Scientist: This site on endoribonuclease YbeY from Verrucomicrobiota mixes exposed strand backbone, hydrophobic side chains and charged groups. How does a 71-residue minibinder cover the greasy parts while finding partners for the polar ones?

Target: MDRPHIHVRNAQRTISLNLRSLQCFAANALDLVWQRRCAASEIASLSDIPVSIVSDRRIAQLHEQFCDVRGPTDVLTFQHGEIVISAEAAARQGRAFRSPVEREIRLYLIHGLLHLAGYDDTRPRARAVMQRVQRSVLDSALEQERGGVV

Starting binder: MARRRRQRISVRRVTEGDEARRGLLRLRRALARRDDDDDDVDEAEVEEEAERLEERLGDSDLIVYYTVWFQ

Modelled complex:
């Protein structure tokens, strides 16, 4: 059984990003999420997972088009295998929570992957499970990224 | 992650099959282009990607998750 390939592209220029490090992080995060996937999750049937880092303007267009909600959001996850992240939303949340923008983007990426892996946060118990897994994956993937710098 | 947090949840949205299929081409176009929009999009490639997604989606609905923050 082959896991999908994850590909990160940067489609905005307002927030400076290190795309190479984000791509490496995404691959590591996918490996960790794959190990923890739910049995009937759609991630097992995907060939690839494109991740697009976009502006608030672009994600707001998609948010309205597909969700009928005006305004930006931080992450959209399309269960056919696409994740869309607003870099500007990540910057706002980073300021609000005193977290670097690049850590926020990594968090949103993992959040999207967990939805593809069958996790759900619409009920309190399921949400608690998803949040715990999300934190574990984030911590592990960040450790792997730091370990590669020697 | 910050120590102080708003509550957040995802909302699940379902787009029914015909509407979902019509939207896939628009989605691919939106994601193929940079925000500065300085280059022509390769329409043939966009259309091929949309067709592959349509085949995979079949008659299925499109499921999208988005985030809501509570105060």
């Amino acid at each position: 059984m082959d896991r999908p390939h994850i590909h990160v592209r940067n489609a905005q220029r307002t927030i400076s990003l290190n795309l190479r490090s984000l791509q490496c992080f995404a691959a590591n995060a996918l490996d960790l999420v794959w190990q923890r996937r739910c049995a009937a999750s759609e991630i097992a049937s995907l060939s690839d997972i494109p991740v697009s880092i976009v502006s608030d303007r672009r994600i707001a267009q998609l948010h309205e088009q597909f969700c009928d909600v005006r305004g930006p959001t931080d992450v959209l996850t399309f269960q056919h295998g696409e994740i869309v992240i607003s870099a500007e939303a990540a910057a706002r949340q980073g300021r609000a929570f005193r977290s670097p923008v690049e850590r926020e983007i990594r968090l949103y990426l993992i959040h999207g992957l967990l939805h593809l892996a069958g996790y759900d946060d619409t009920r309190p118990r399921a949400r608690a499970v998803m949040q715990r897994v999300q934190r574990s994956v984030l911590d592990s993937a960040l450790e792997q990224e730091r370990g590669g710098v020697v | 992650m910050a120590r102080r947090r708003r509550q957040r949840i995802s909302v699940r949205r379902v787009t029914e099959g015909d509407e979902a299929r019509r939207g896939l081409l628009r989605l691919r176009r939106a994601l193929a282009r940079r925000d500065d929009d300085d280059d022509d999009v390769d329409e043939a490639e966009v259309e091929e990607e949309a067709e592959r997604l349509e085949e995979r989606l079949g008659d299925s609905d499109l499921i999208v998750y988005y985030t809501v923050w509570f105060q």

Colleague: Substitutions in the binder let us probe that, each step compared with the best design so far, the template. Every structure and binding outcome here is computed, and none is measured.

Scientist: Binder A2, in a loop, rests on target F97. A2R: keep or toss, going by predicted binding?

Colleague: Either; predicted binding is essentially unaffected, so the template stays. The arginine finds no lasting partner, which suggests the F97 contact matters little.

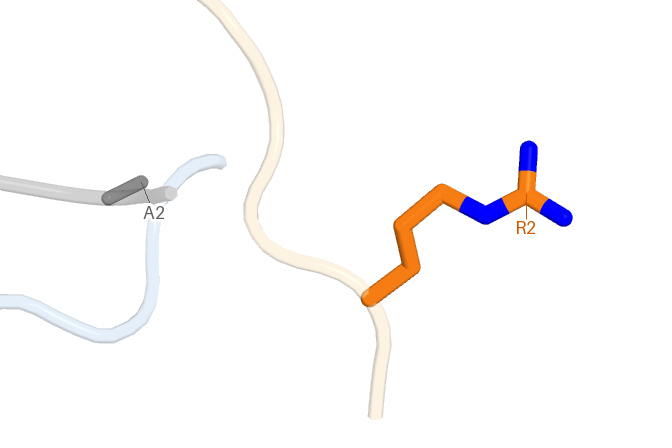
A2R, with the old binder laid onto the new pose, shows the old side chain in gray and the new in orange; target residues, blue in close-ups, are too distant to appear. Here and below, any dashes link polar atoms that lie close in one sampled model; some don't hold up in repeat predictions, and the text doesn't count them.

Scientist: A2F+R34D changes that alanine again, plus a loop arginine that grazes target N10, A11, R13 and R58. How does binding shift, if at all?

Colleague: It isn't predicted to shift, and neither is carried forward. Binder F2 makes no stable contact. Binder D34 forms a salt bridge with target R9 and touches A11, without evident benefit.

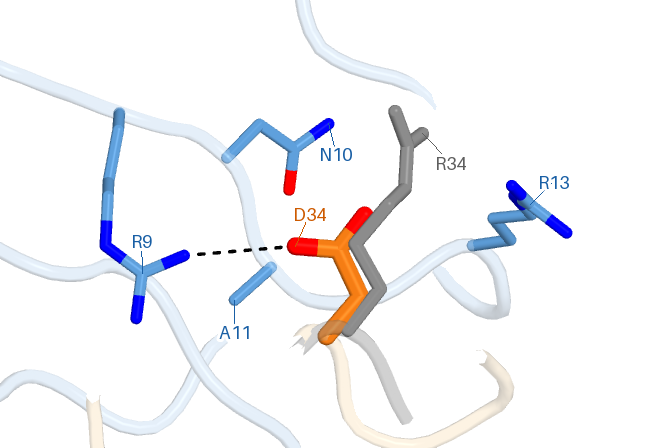
R34D is shown with target R9, N10, A11 and R13.

Scientist: Binder L31, in the first helix, lies against target E82 and V84, and its backbone hydrogen-bonds to R9. How should L31D rank?

Colleague: Far below the template in predicted binding, with no reliable pose. Aspartate probably fails because it removes hydrophobic cover from target V84 and puts negative charge near E82.

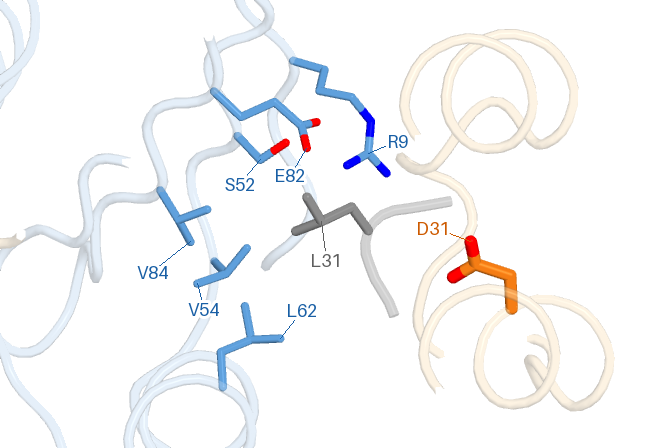
L31D, laid onto the earlier pose, is shown with target R9, V54, L62, E82 and V84.

Scientist: Binder L53, in the second helix, touches target H80, and V64, in the second strand, touches target C67 and F78. Tell me if L53N+V64A compromises binding.

Colleague: Yes, in the prediction it does. Binder N53 leaves the histidine, A64 reaches only the phenylalanine, and binder R28 loses its salt bridge to target E82. Reduced hydrophobic packing is a plausible cause, though either substitution could be responsible.

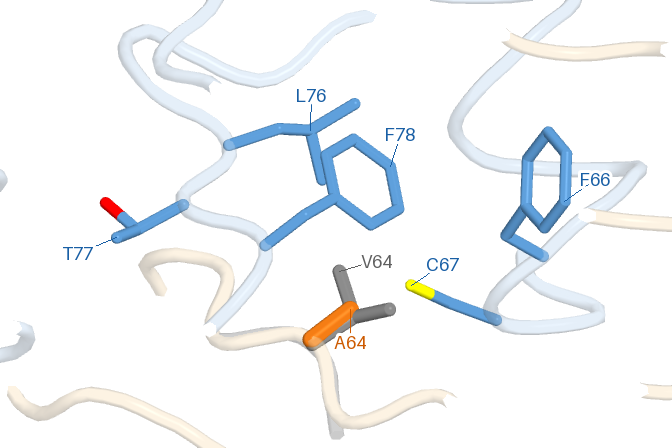
V64A is shown with target F66, C67, L76, T77 and F78.

Scientist: Binder R13, in the first strand, leans on target C67 and hydrogen-bonds to its backbone. Helical R28 has that bridge to target E82. Is R13E+R28P an improvement?

Colleague: No, it's a large predicted setback, and the pose becomes uncertain. Glutamate cannot donate arginine's hydrogen bond, while proline removes a charge and likely disrupts the helix. Their effects can't be separated.

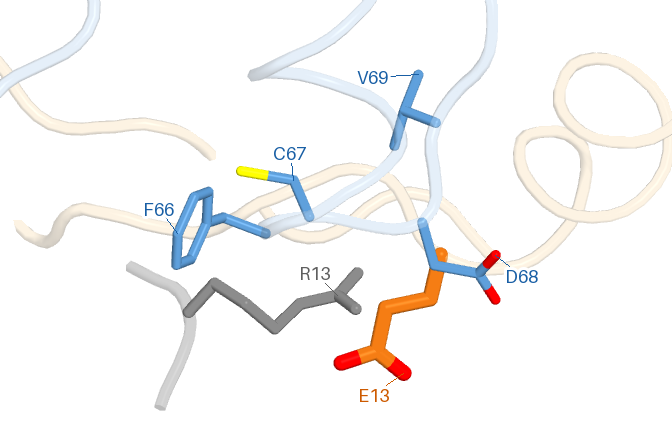
R13E, laid onto the earlier pose, is shown with target F66, C67, D68 and V69.

Scientist: Binder R6, in a loop, brushes target F97. Binder Y65, in the second strand, pairs backbones with target T77 and lies on Q79 and H115. R6K+Y65F: keep or toss?

Colleague: Either; modelled binding is about the same, and the template stands. Binder K6 has no steady partner. Binder F65 preserves the tyrosine's contacts and also packs against target T77, so the hydroxyl looks dispensable.

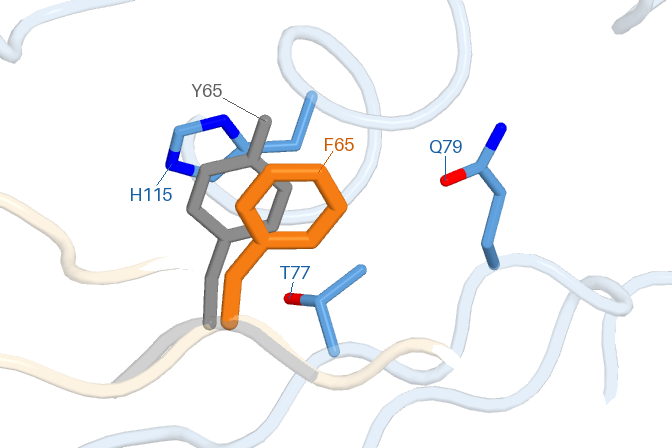
Y65F is shown with target T77, Q79 and H115.

Scientist: Binder R26, in the first helix, rests against target Q65. Which way, if any, does binding move with R26P?

Colleague: Downward, by prediction, with no trustworthy pose. Proline lacks the backbone hydrogen a helix needs, so it may distort the segment carrying binder L27 and L31.

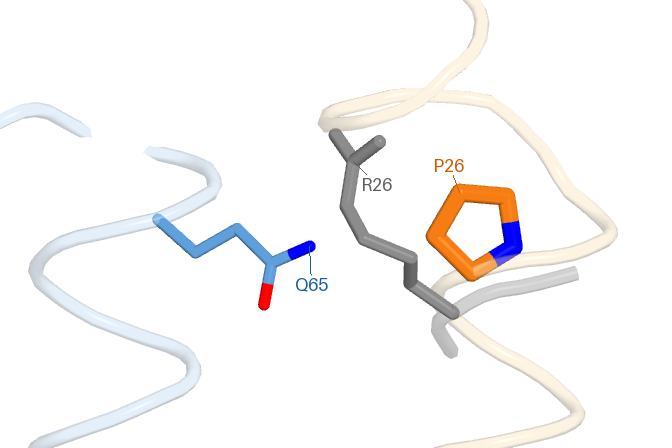
R26P is shown with target Q65.

Scientist: Binder I9, in the first strand, touches target R127, and L31 covers target E82 and V84. Where does I9F+L31K rank?

Colleague: Far below the template in predicted binding, and without a dependable pose. Both charges tried at binder position 31 accompany large losses, consistent with a need for a hydrophobic side chain, although phenylalanine could also be crowding position 9.

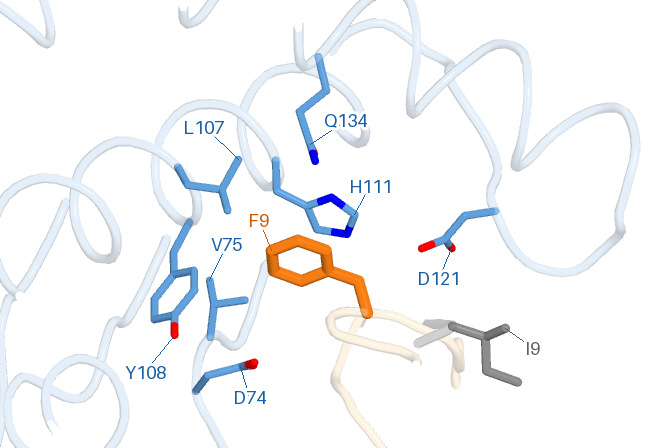
I9F is shown with target D74, V75, Y108, H111 and D121 among its neighbours.

Scientist: Binder L27, in the first helix, contacts target L62, F66 and F78. Binder R56, in the second, touches target L46. Does L27A+R56K compromise binding?

Colleague: Yes, predicted binding suffers. Binder A27 retains only target F66, while K56 forms a salt bridge with target D48. That bridge probably cannot repay the thinner cover over the hydrophobic cluster, though neither substitution is isolated.

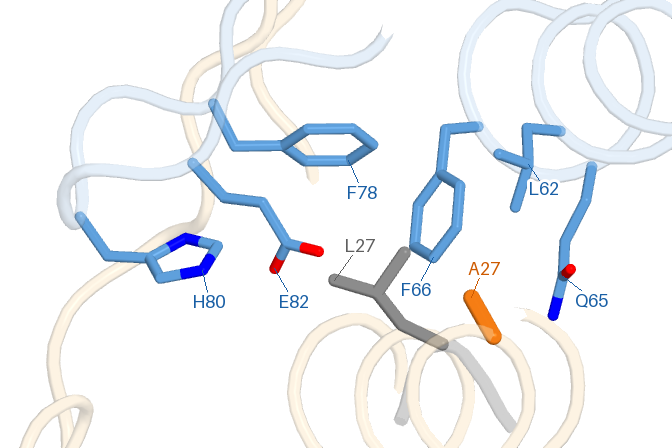
L27A is shown with target L62, Q65, F66, F78, H80 and E82.

Scientist: Binder D36, in a loop, forms a salt bridge with target R13, and Y65 lies along target T77, Q79 and H115. Is D36I+Y65L an improvement?

Colleague: No, it's predicted to bind less well, and its placement is uncertain. Losing an acid beside the target's arginines could explain that, as could losing the flat ring.

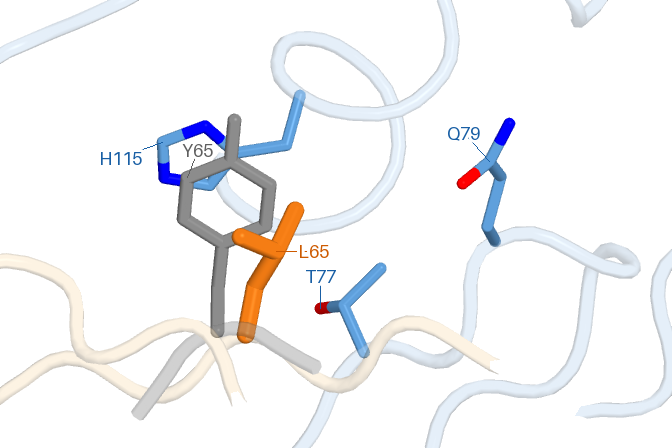
Y65L is shown with target T77, Q79 and H115.

Scientist: Binder R8, in the first strand, only skims target residues including D74, H111 and R127, while R26 rests on target Q65. R8K+R26K: keep or toss?

Colleague: Keep; predicted binding improves greatly, and this becomes the template. Binder K8 still only skims the surface, and K26 still rests on target Q65. Elsewhere, binder D36 trades target R13 for a hydrogen bond to S55 and a salt bridge to R58. The lysines' own contacts don't explain the gain, and neither earns the credit alone.

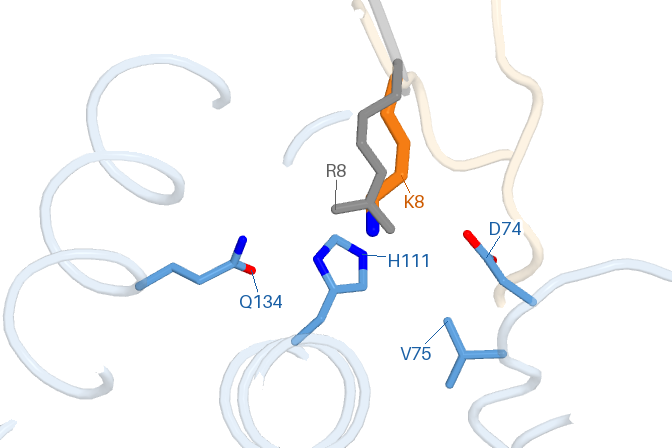
R8K is shown with target D74, V75, H111 and Q134.

Scientist: On this template, binder I9 touches target R127, and R34 grazes target N10, A11, Q12 and R58. How does binding shift with I9V+R34D?

Colleague: It's predicted to shift downward. Binder V9 keeps its contact and D34 bridges to target R9, but binder D35 takes over target S55 and R58 from D36. The extra acid may unsettle this loop, or the smaller valine may fit less well.

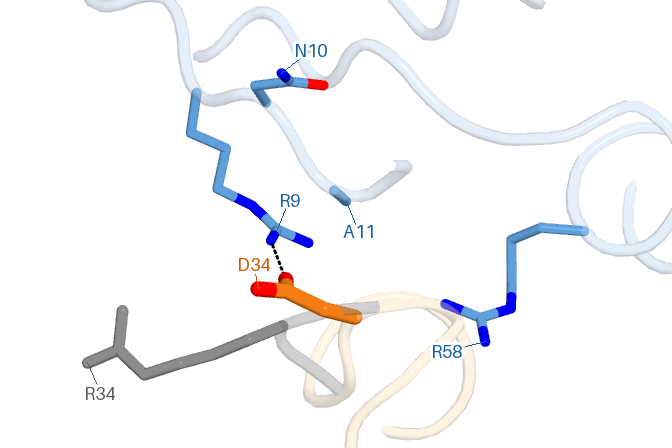
R34D is shown with target R9, N10, A11 and R58.

Scientist: Binder V14, in the first strand, has no regular target contact. Binder I63, in the second, packs and pairs backbones with target Q79. How should V14E+I63V rank?

Colleague: Far below the template, as modelled. Binder V63 keeps both interactions and E14 finds no partner, so their contacts don't explain it. Binder D36 again loses target S55 and R58. Perhaps glutamate, a poorer strand former than valine, destabilizes the binder itself.

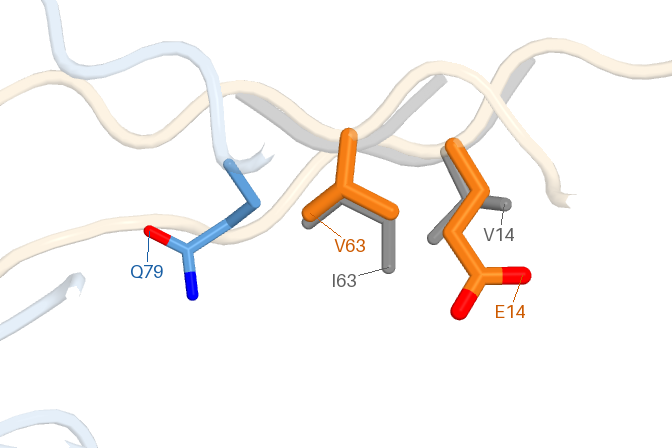
V14E+I63V is shown with target Q79.

Scientist: Binder T15, also in the first strand, has no lasting partner on the target. Tell me if T15I compromises binding.

Colleague: It doesn't; it strengthens predicted binding and joins the template. Binder I15 now packs against target F66. Isoleucine keeps threonine's strand-friendly branching while offering more hydrocarbon to the ring, which probably outweighs the lost hydrogen bond between binder T67 and target D74.

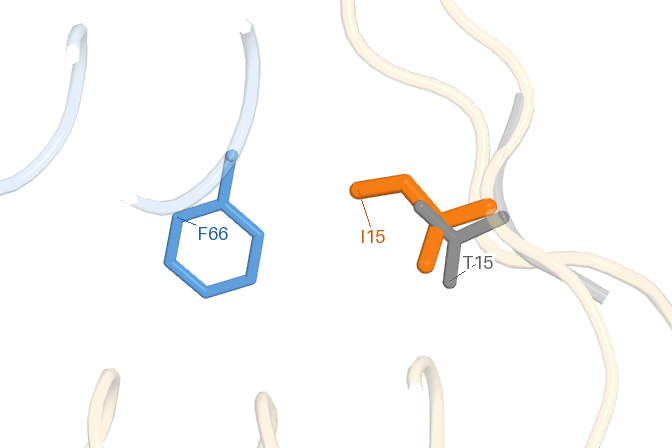
T15I is shown with target F66.

Scientist: Binder R34 still grazes the target around A11 and R58, and Y65 lies on target T77, Q79 and H115. Is R34D+Y65L an improvement?

Colleague: No, predicted binding falls. Binder L65 retains the strand pairing and packing, and D34 bridges to target R9, but binder D36 gives up target S55 and R58. The rearranged loop or the missing ring could be responsible.

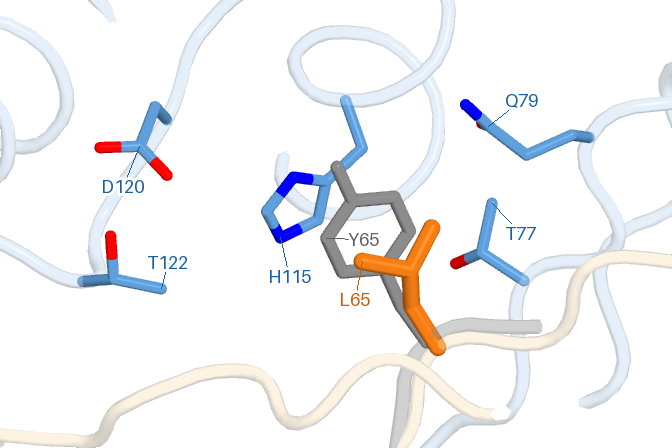
Y65L is shown with target T77, Q79, H115, D120 and T122.

Scientist: R34D+F70L changes that same arginine and a loop phenylalanine that just reaches target R127. Keep or toss?

Colleague: Toss; predicted binding worsens. Binder D34 makes only glancing contacts, L70 has no steady one, and binder R33 loses its backbone hydrogen bond to target R58. R34D is a suspect, recurring in several losses, but it never appears alone and is neutral alongside A2F on the starting binder.

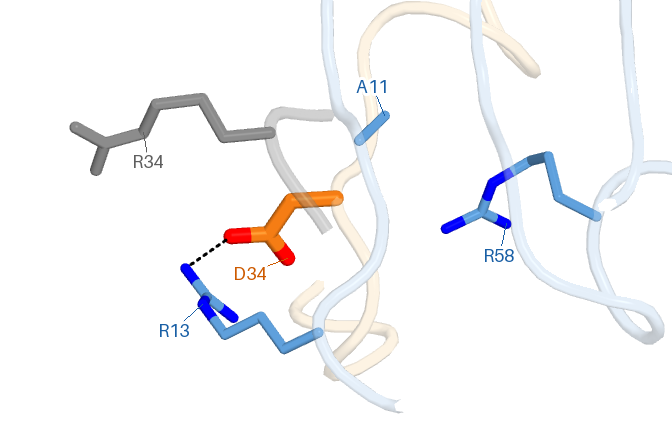
R34D is shown with target A11, R13 and R58.

Scientist: Binder G23, in the first helix, sits lightly against target Q65 and F66. Binder S60, in a loop, has no consistent contact. How does binding shift with G23L+S60R?

Colleague: Downward, in the prediction. Binder L23 packs on target F66 and R60 finds no partner, while binder K26 loses target Q65. The added bulk may displace the helix, though the arginine could contribute.

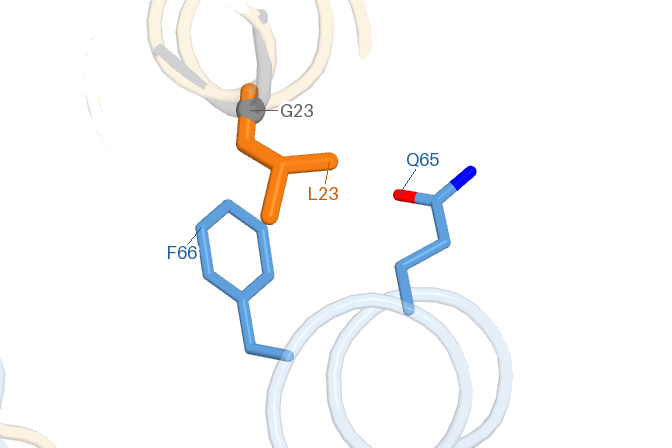
G23L is shown with target Q65 and F66.

Scientist: Which design comes out best overall?

Colleague: The one carrying R8K+T15I+R26K, with a confidently modelled interface and far better predicted binding than the start. In its final model, binder K8 forms a salt bridge with target D74.

Final binder: MARRRRQKISVRRVIEGDEARRGLLKLRRALARRDDDDDDVDEAEVEEEAERLEERLGDSDLIVYYTVWFQ

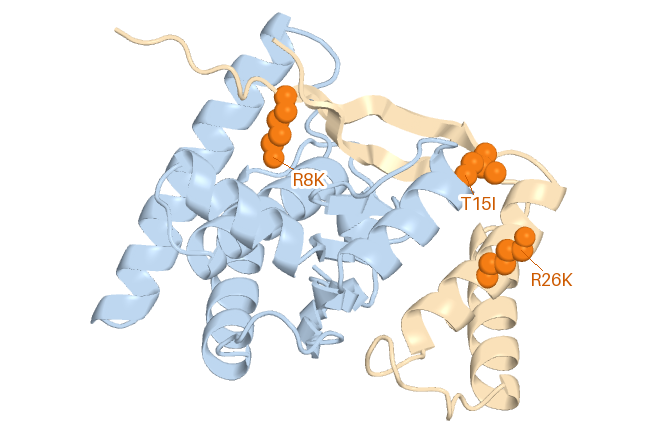
The final complex shows the target in pale blue, the binder in pale orange and the changed side chains as orange spheres.

Scientist: So what does this target want from a binder?

Colleague: The predictions favor hydrophobic cover over target L62, F66, F78 and V84, supplied by binder I15, L27, L31 and V64. They favor a strand pairing with target T77 and Q79 through binder I63 and Y65, where phenylalanine also appears acceptable.

Around that core, they favor binder lysines at 8 and 26, taken together, and retain R28 against target E82 and the acids D35 and D36 against target R13 and R58. Binder S10 hydrogen-bonds to target H111, H115 and D121, and binder W69 to target D74, though neither position is varied.

They argue against charge at binder position 31 and proline in the first helix. More tentatively, since these come from paired substitutions, they disfavor shrinking the hydrophobic core residues, glutamate at 13 or 14, bulk at 23, aspartate at 34 and leucine at 65.